# Designing a minibinder against a bacterial DNA-binding protein

Target, a bacterial DNA-binding protein: MPQSKILVDTNAYLRLAKTISPLLFVPFGDNEYCLYILPELNDELGTRKLQSKFPWVDDEEFSENRKHFPQIGRKQKKSIQQTFEYVWDHVQTELPGPSRVDTWYIAYALELGVPVVTDDQDMTKLAIAFEARVMPTLELLKIMLDCGHTDMLTINGLIEYWKYFSDMPANFKADYQRLFGDQ

Starting minibinder: MSKEELEKVEKEIREILKNYKKENPGKKPSKYDVLPYVFRALLEKGFDPDEVPKSVMDRLVDEFLSQ

Structure prediction before any mutation:
């Protein structure tokens, strides 16, 4: 069975990776789900501002875990670049808000045929405009739970961690009730 | 939260932090290392972390990190 790859945006990575470690490049479930970040995100995580707020990001354990990405042939990389330019033009002219990194996520998602985990409304609107699949962070957690890759004790601990740092994902209450209301 | 309940949870958090130190010798932790461990342990022991004032959690964690 081929691996079911899922791309994780910056905020979803920062919300999950410290507690669910290693987060990336670990297959789980019968569908062989596997999480990745984009190489372009890794450059963004190296900024002094993010390192100040999330000092663990540069620890070897996490930096090494982020290095895993599927091999992309030269032709497919060109196709991803062309898709990025097309989507970015749309952002600049029709749908302002998404960043260049958001746009890379959509370009990779479209060309690889894989979903993106995001809680960002701008990225979600962009994904909808180009028919890219997206899911919120809590939906990824539900998938992990159903596969036995995590448990409710870990999920509830994550929620308390987010509350402590005032970093709750958008739509948390509605998503939690929809996904975990019977837990 | 009553004074007695707060004292009990403070003692529990201090015990959890001592256990963290035993399980993670060597590397100096930050609060980003410690807090996920504390919240998971509190929930496992049946405490409600929402009832712990943030100032109390901050004080106990900061004391631990300063050692």
């Amino acid at each position: 069975m081929p691996q079911s790859k899922i791309l994780v945006d910056t905020n979803a990575y920062l919300r999950l990776a410290k507690t669910i470690s290693p987060l990336l490049f670990v297959p789980f479930g019968d569908n062989e789900y596997c999480l990745y970040i984009l190489p372009e995100l890794n450059d963004e995580l190296g900024t002094r501002k993010l390192q100040s707020k999330f000092p663990w990001v540069d620890d070897e354990e996490f930096s090494e875990n982020r290095k895993h990405f599927p091999q992309i042939g030269r032709k497919q990389k060109k196709s991803i670049q062309q898709t990025f330019e097309y989507v970015w033009d749309h952002v600049q002219t029709e749908l302002p808000g998404p960043s260049r990194v958001d746009t890379w996520y959509i370009a990779y998602a479209l060309e690889l045929g894989v979903p993106v985990v995001t809680d960002d409304q701008d990225m979600t609107k962009l994904a909808i405009a180009f028919e890219a699949r997206v899911m919120p962070t809590l939906e990824l957690l539900k998938i992990m739970l159903d596969c036995g890759h995590t448990d409710m004790l870990t999920i509830n601990g994550l929620i308390e961690y987010w509350k402590y740092f005032s970093d709750m994902p958008a739509n948390f209450k509605a998503d939690y009730q929809r996904l975990f209301g019977d837990q | 939260m009553s004074k007695e309940e707060l004292e009990k949870v403070e003692k529990e958090i201090r015990e959890i932090l001592k256990n963290y130190k035993k399980e993670n010798p060597g590397k100096k932790p930050s609060k980003y290392d410690v807090l996920p461990y504390v919240f998971r342990a509190l929930l496992e022991k049946g405490f409600d972390p929402d009832e712990v004032p943030k100032s109390v959690m901050d004080r106990l964690v900061d004391e631990f990190l300063s050692q």

All structures and effects on binding here are computed rather than measured, and they may be mistaken.

## The first helix and the loop beside target E160

Binder K3, in the first helix, has no steady contact with the target. What does K3P do?

It scores about level with the starting design, which remains the running best. Proline makes no steady contact either, and although it often disrupts helices, it is probably tolerated this near the start of one.

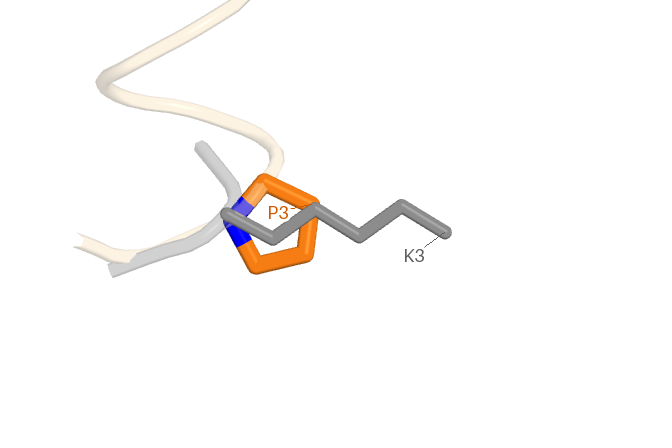
K3P, with the old side chain gray and the new one orange; target residues, blue in close-ups, are too distant to appear here. Here and below, any dashes link polar atoms that lie close in one sampled model; the text goes by what most predictions agree on, which may be fewer bonds.

Binder D50, in a loop, forms a salt bridge with target K163 but lies near the like charge of target E160. How does D50L fare?

It scores far below the running best, and the binder can no longer be placed reliably on the target. A greasy, branched side chain may be a poor match for these two charged neighbors.

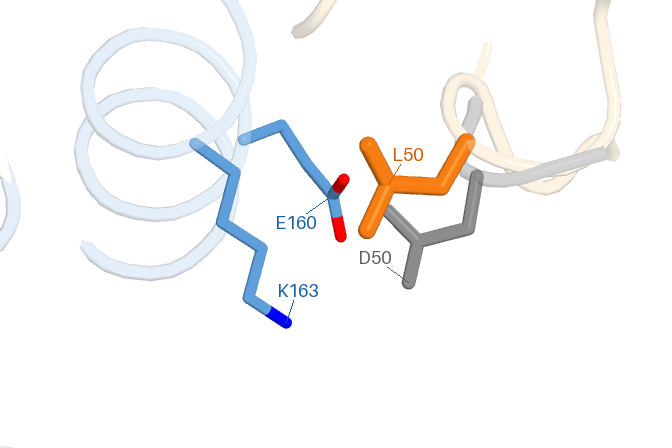
D50L beside target E160 and K163.

## The second helix and the adjoining loop

Binder F39 rests against target E160, Y161 and Y164. What follows from F39L?

Predicted binding is essentially unchanged, and F39 stays. Leucine still meets E160 and Y161 but misses Y164. Binder R40 also loses its salt bridge to target D151, and binder D58 its packing against Y164. The smaller hydrophobic group apparently covers enough of this surface.

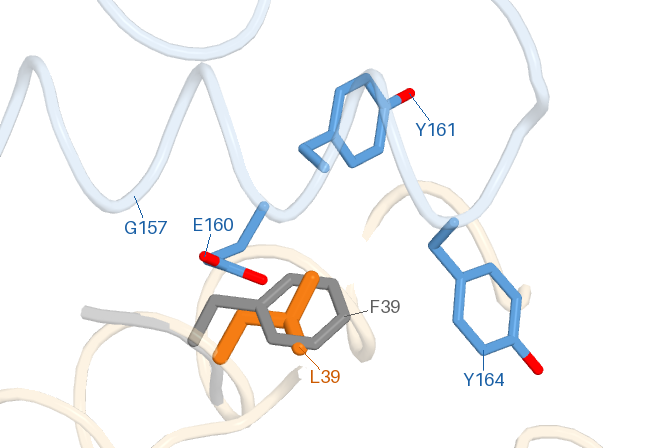
F39L among target G157, E160, Y161 and Y164.

Binder D33 lies against target K18 and forms a salt bridge with it. Does D33E make a difference?

The variant is predicted to bind more weakly. Glutamate keeps the bridge but comes near the negative charge of target D59, while binder Y32 loses its contacts with target K53, P55 and W56. Repulsion, the disturbed tyrosine or both could be responsible.

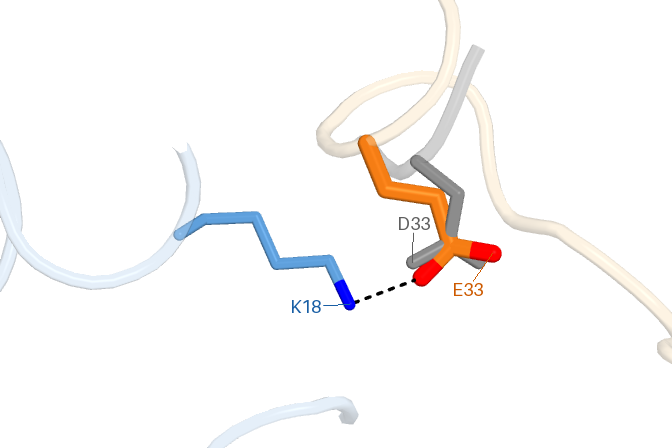
D33E next to target K18.

F39Y adds a hydroxyl to the binder ring that meets target E160, Y161 and Y164. How does it compare?

It scores below the running best. Tyrosine keeps those partners and adds target G157, while binder K31 gains a hydrogen bond to Y164 and binder Y32 reaches Y161. These gains do not explain the decline, though partly burying a hydroxyl may be costly.

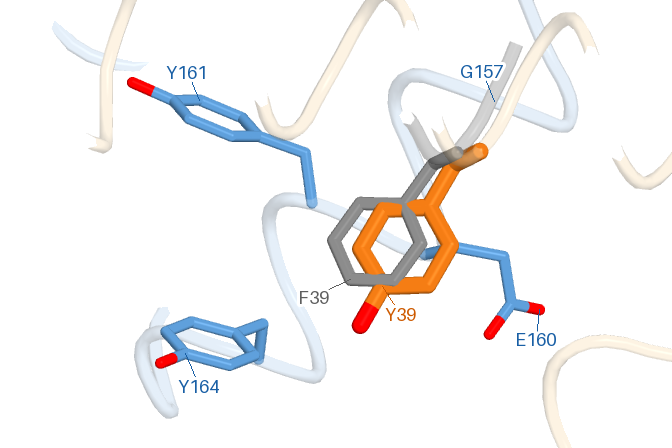
F39Y with target G157, E160, Y161 and Y164.

In the loop, binder P49 sits against target E160. What happens with P49Y?

The design scores far below the running best, with no dependable bound arrangement. Proline may help shape the loop, or tyrosine may be too large for the space.

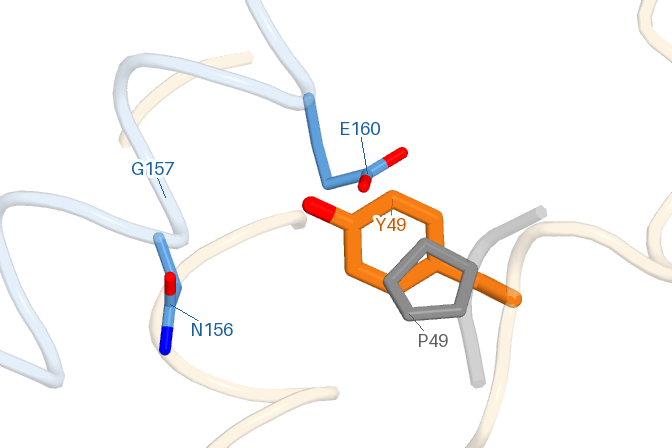
P49Y near target N156, G157 and E160.

Binder L43, on the second helix, contacts target N156. What is the effect of L43A?

Binding is predicted to be much weaker, and the binder's position becomes uncertain. Alanine probably leaves empty a space that leucine fills.

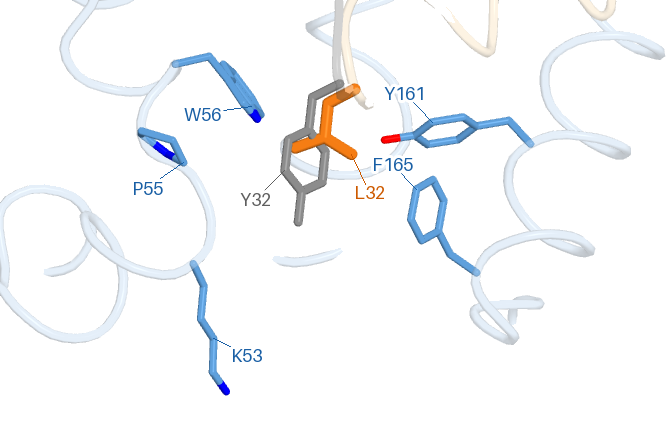
L43A facing target L153, N156, G157 and E160.

Binder Y32 nestles against target P55, W56 and F165 and hydrogen-bonds to the backbone of target K53. Where does Y32L land?

It scores far below the running best. Leucine touches target Y161 and F165 but gives up K53, P55 and W56, and binder D58 loses its packing against target Y164. This cluster of rings seems to call for a broad aromatic partner.

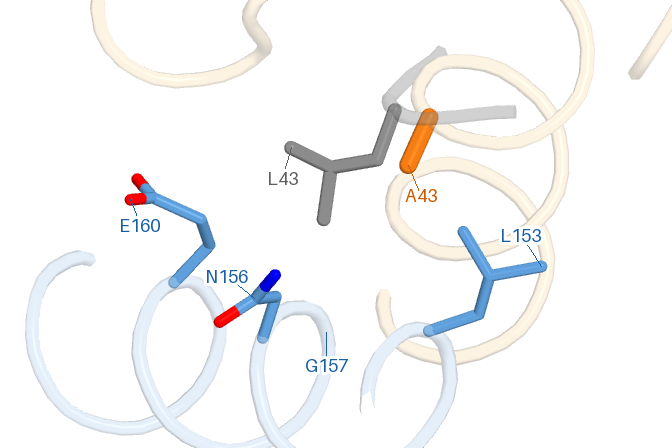
Y32L amid target K53, P55, W56, Y161 and F165.

What if Y32W replaces that same tyrosine, with its three ring contacts and its hydrogen bond?

The result scores on a par with the running best, so tyrosine stays. Tryptophan keeps target P55, W56 and F165 without the hydrogen bond. Together with the previous step, this suggests that aromatic packing matters more than the hydroxyl.

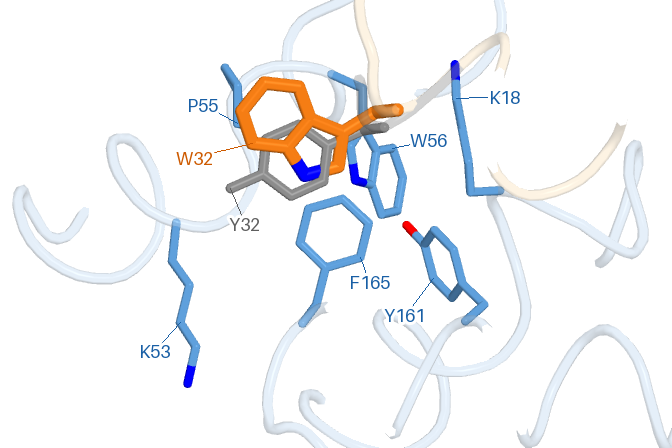
Y32W with target K18, K53, P55, W56, Y161 and F165.

Binder R40 has three target partners: a salt bridge to D151, packing against L153 and a hydrogen bond to T154. How does R40W turn out?

It is predicted to bind more weakly. Tryptophan retains only L153, and its bulk apparently cannot make up for the lost polar interactions.

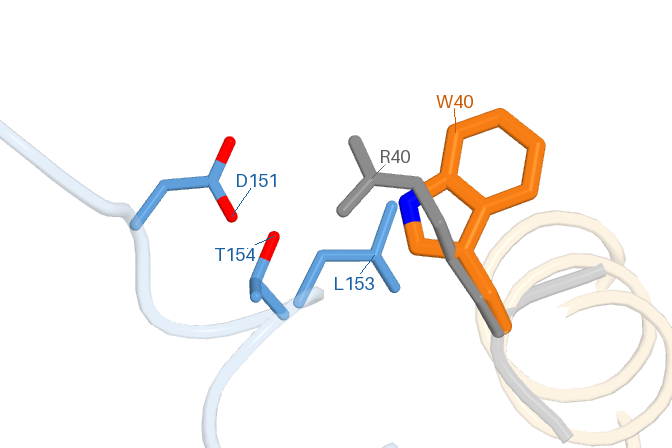
R40W alongside target D151, L153 and T154.

Binder E44 also leans on target L153. Does E44A matter?

It scores about the same and is not carried forward. Alanine still reaches L153, so the acidic group seems to add little.

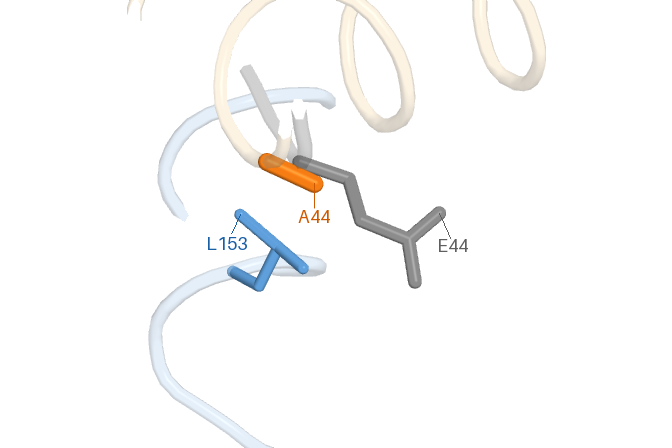
E44A beside target L153.

## The loop and its flanking helices

Binder D50 still pairs with target K163 while lying close to target E160. What comes of D50S?

This change scores above the starting design and becomes the running best. Serine only grazes E160 and K163. Binder Y32 loses its hydrogen bond to target K53, and binder D58 its packing against target Y164. Relief of repulsion from E160 plausibly outweighs the lost salt bridge. Leucine removed the charge too, so being small or polar seems to matter as well.

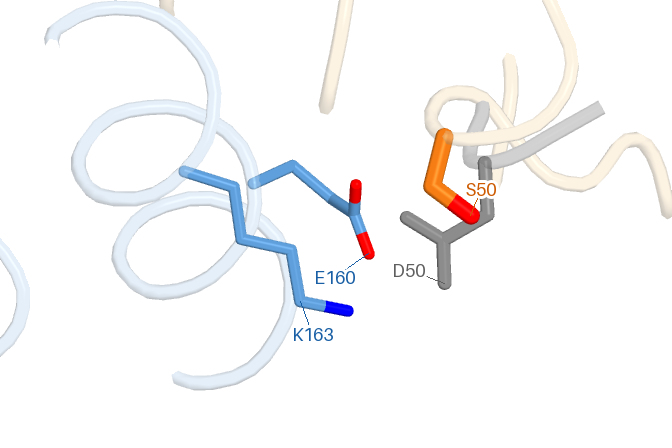
D50S near target E160 and K163.

With S50 in place, what does D62E do at a position in the binder's third helix that has no lasting target contact?

Predicted binding hardly moves, and D62 is retained. Glutamate finds no steady partner either, as might be expected away from the interface.

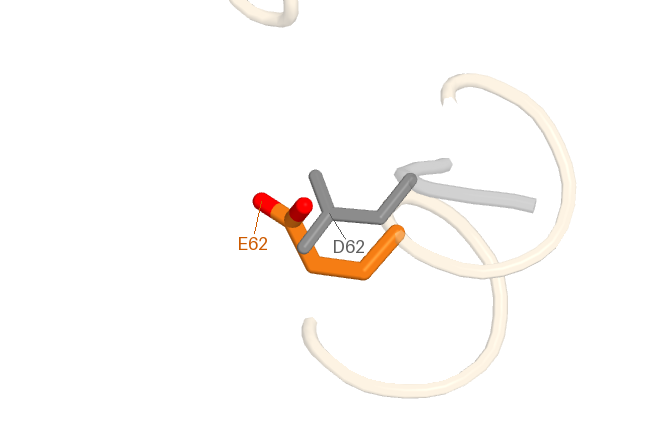
D62E, with no target residue near enough to show.

Binder D48, in the loop, carries a negative charge near target E160. How does D48I fare in the design containing S50?

It is predicted to bind more tightly, so the running best now carries D48I and D50S. Isoleucine itself only brushes E160, but binder S50 gains a hydrogen bond to it. Binder L43 also reaches target L153, and binder D58 settles against target Y164 again. The benefit probably comes from removing a like charge and letting neighbors fit better.

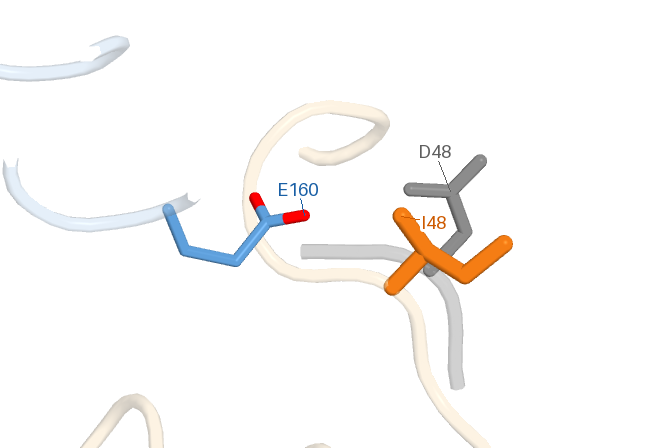
D48I next to target E160.

Binder P49, now between I48 and S50, still contacts target E160. What is the effect of P49A?

It scores below the running best. Alanine keeps the contact, and binder R40 regains a salt bridge to target D151, while binder D58 loses its packing against target Y164. Since both a small and a large replacement fare worse, proline's restraint on the backbone is probably useful.

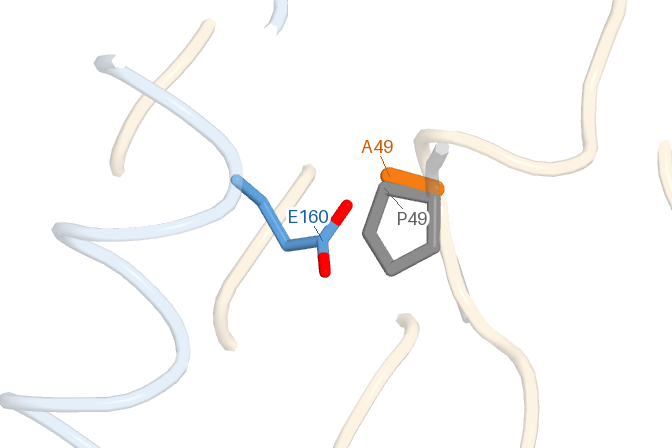
P49A against target E160.

Binder L43 now lies against target L153 and N156. How does L43F compare?

It is predicted to bind far more weakly than the running best. Phenylalanine keeps N156 but trades L153 for target G157 and E160, and the design declines despite a restored bridge from binder R40 to target D151. Given the earlier alanine result, this site appears to need leucine's size and shape.

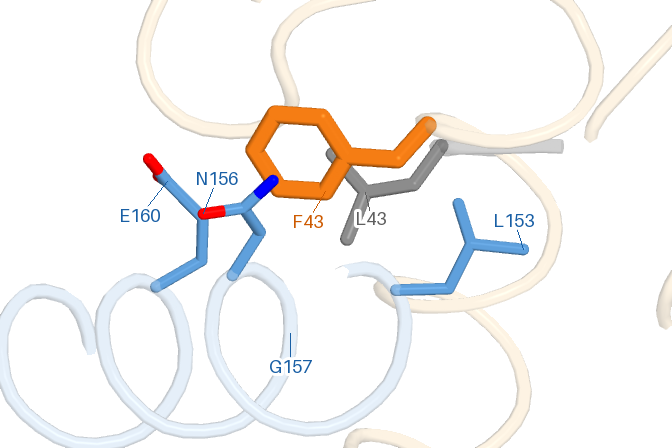
L43F among target L153, N156, G157 and E160.

## The whole interface

The best design overall combines D48I and D50S. It scores far above the starting design, and its interface is modelled with confidence.

Final sequence: MSKEELEKVEKEIREILKNYKKENPGKKPSKYDVLPYVFRALLEKGFIPSEVPKSVMDRLVDEFLSQ

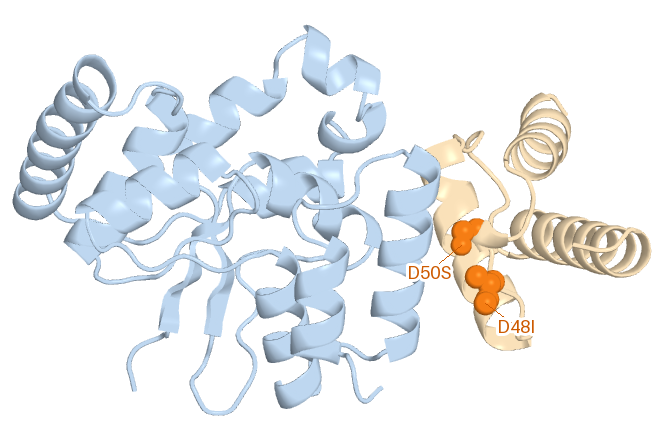
The final complex, with the target pale blue, the binder pale orange and the side chains changed by D48I and D50S as orange spheres.

The predictions favor an interface carried by the binder's second helix. Position 32 needs an aromatic ring against target P55, W56 and F165, and position 43 prefers leucine against target L153 and N156. Position 39 accepts phenylalanine or leucine. Aspartate at 33 suits target K18, and arginine at 40 offers a hydrogen bond to target T154. Binder K31, L35, K54, M57 and D58 together cover target Y164 and F165, though no step tests them.

In the binder's loop, the predictions favor keeping proline at 49 and clearing negative charge away from target E160, with isoleucine at 48 and a small polar serine at 50. They argue against leucine at 32 or 50, a longer acid at 33, a hydroxyl on the ring at 39, tryptophan at 40, and either alanine or phenylalanine at 43.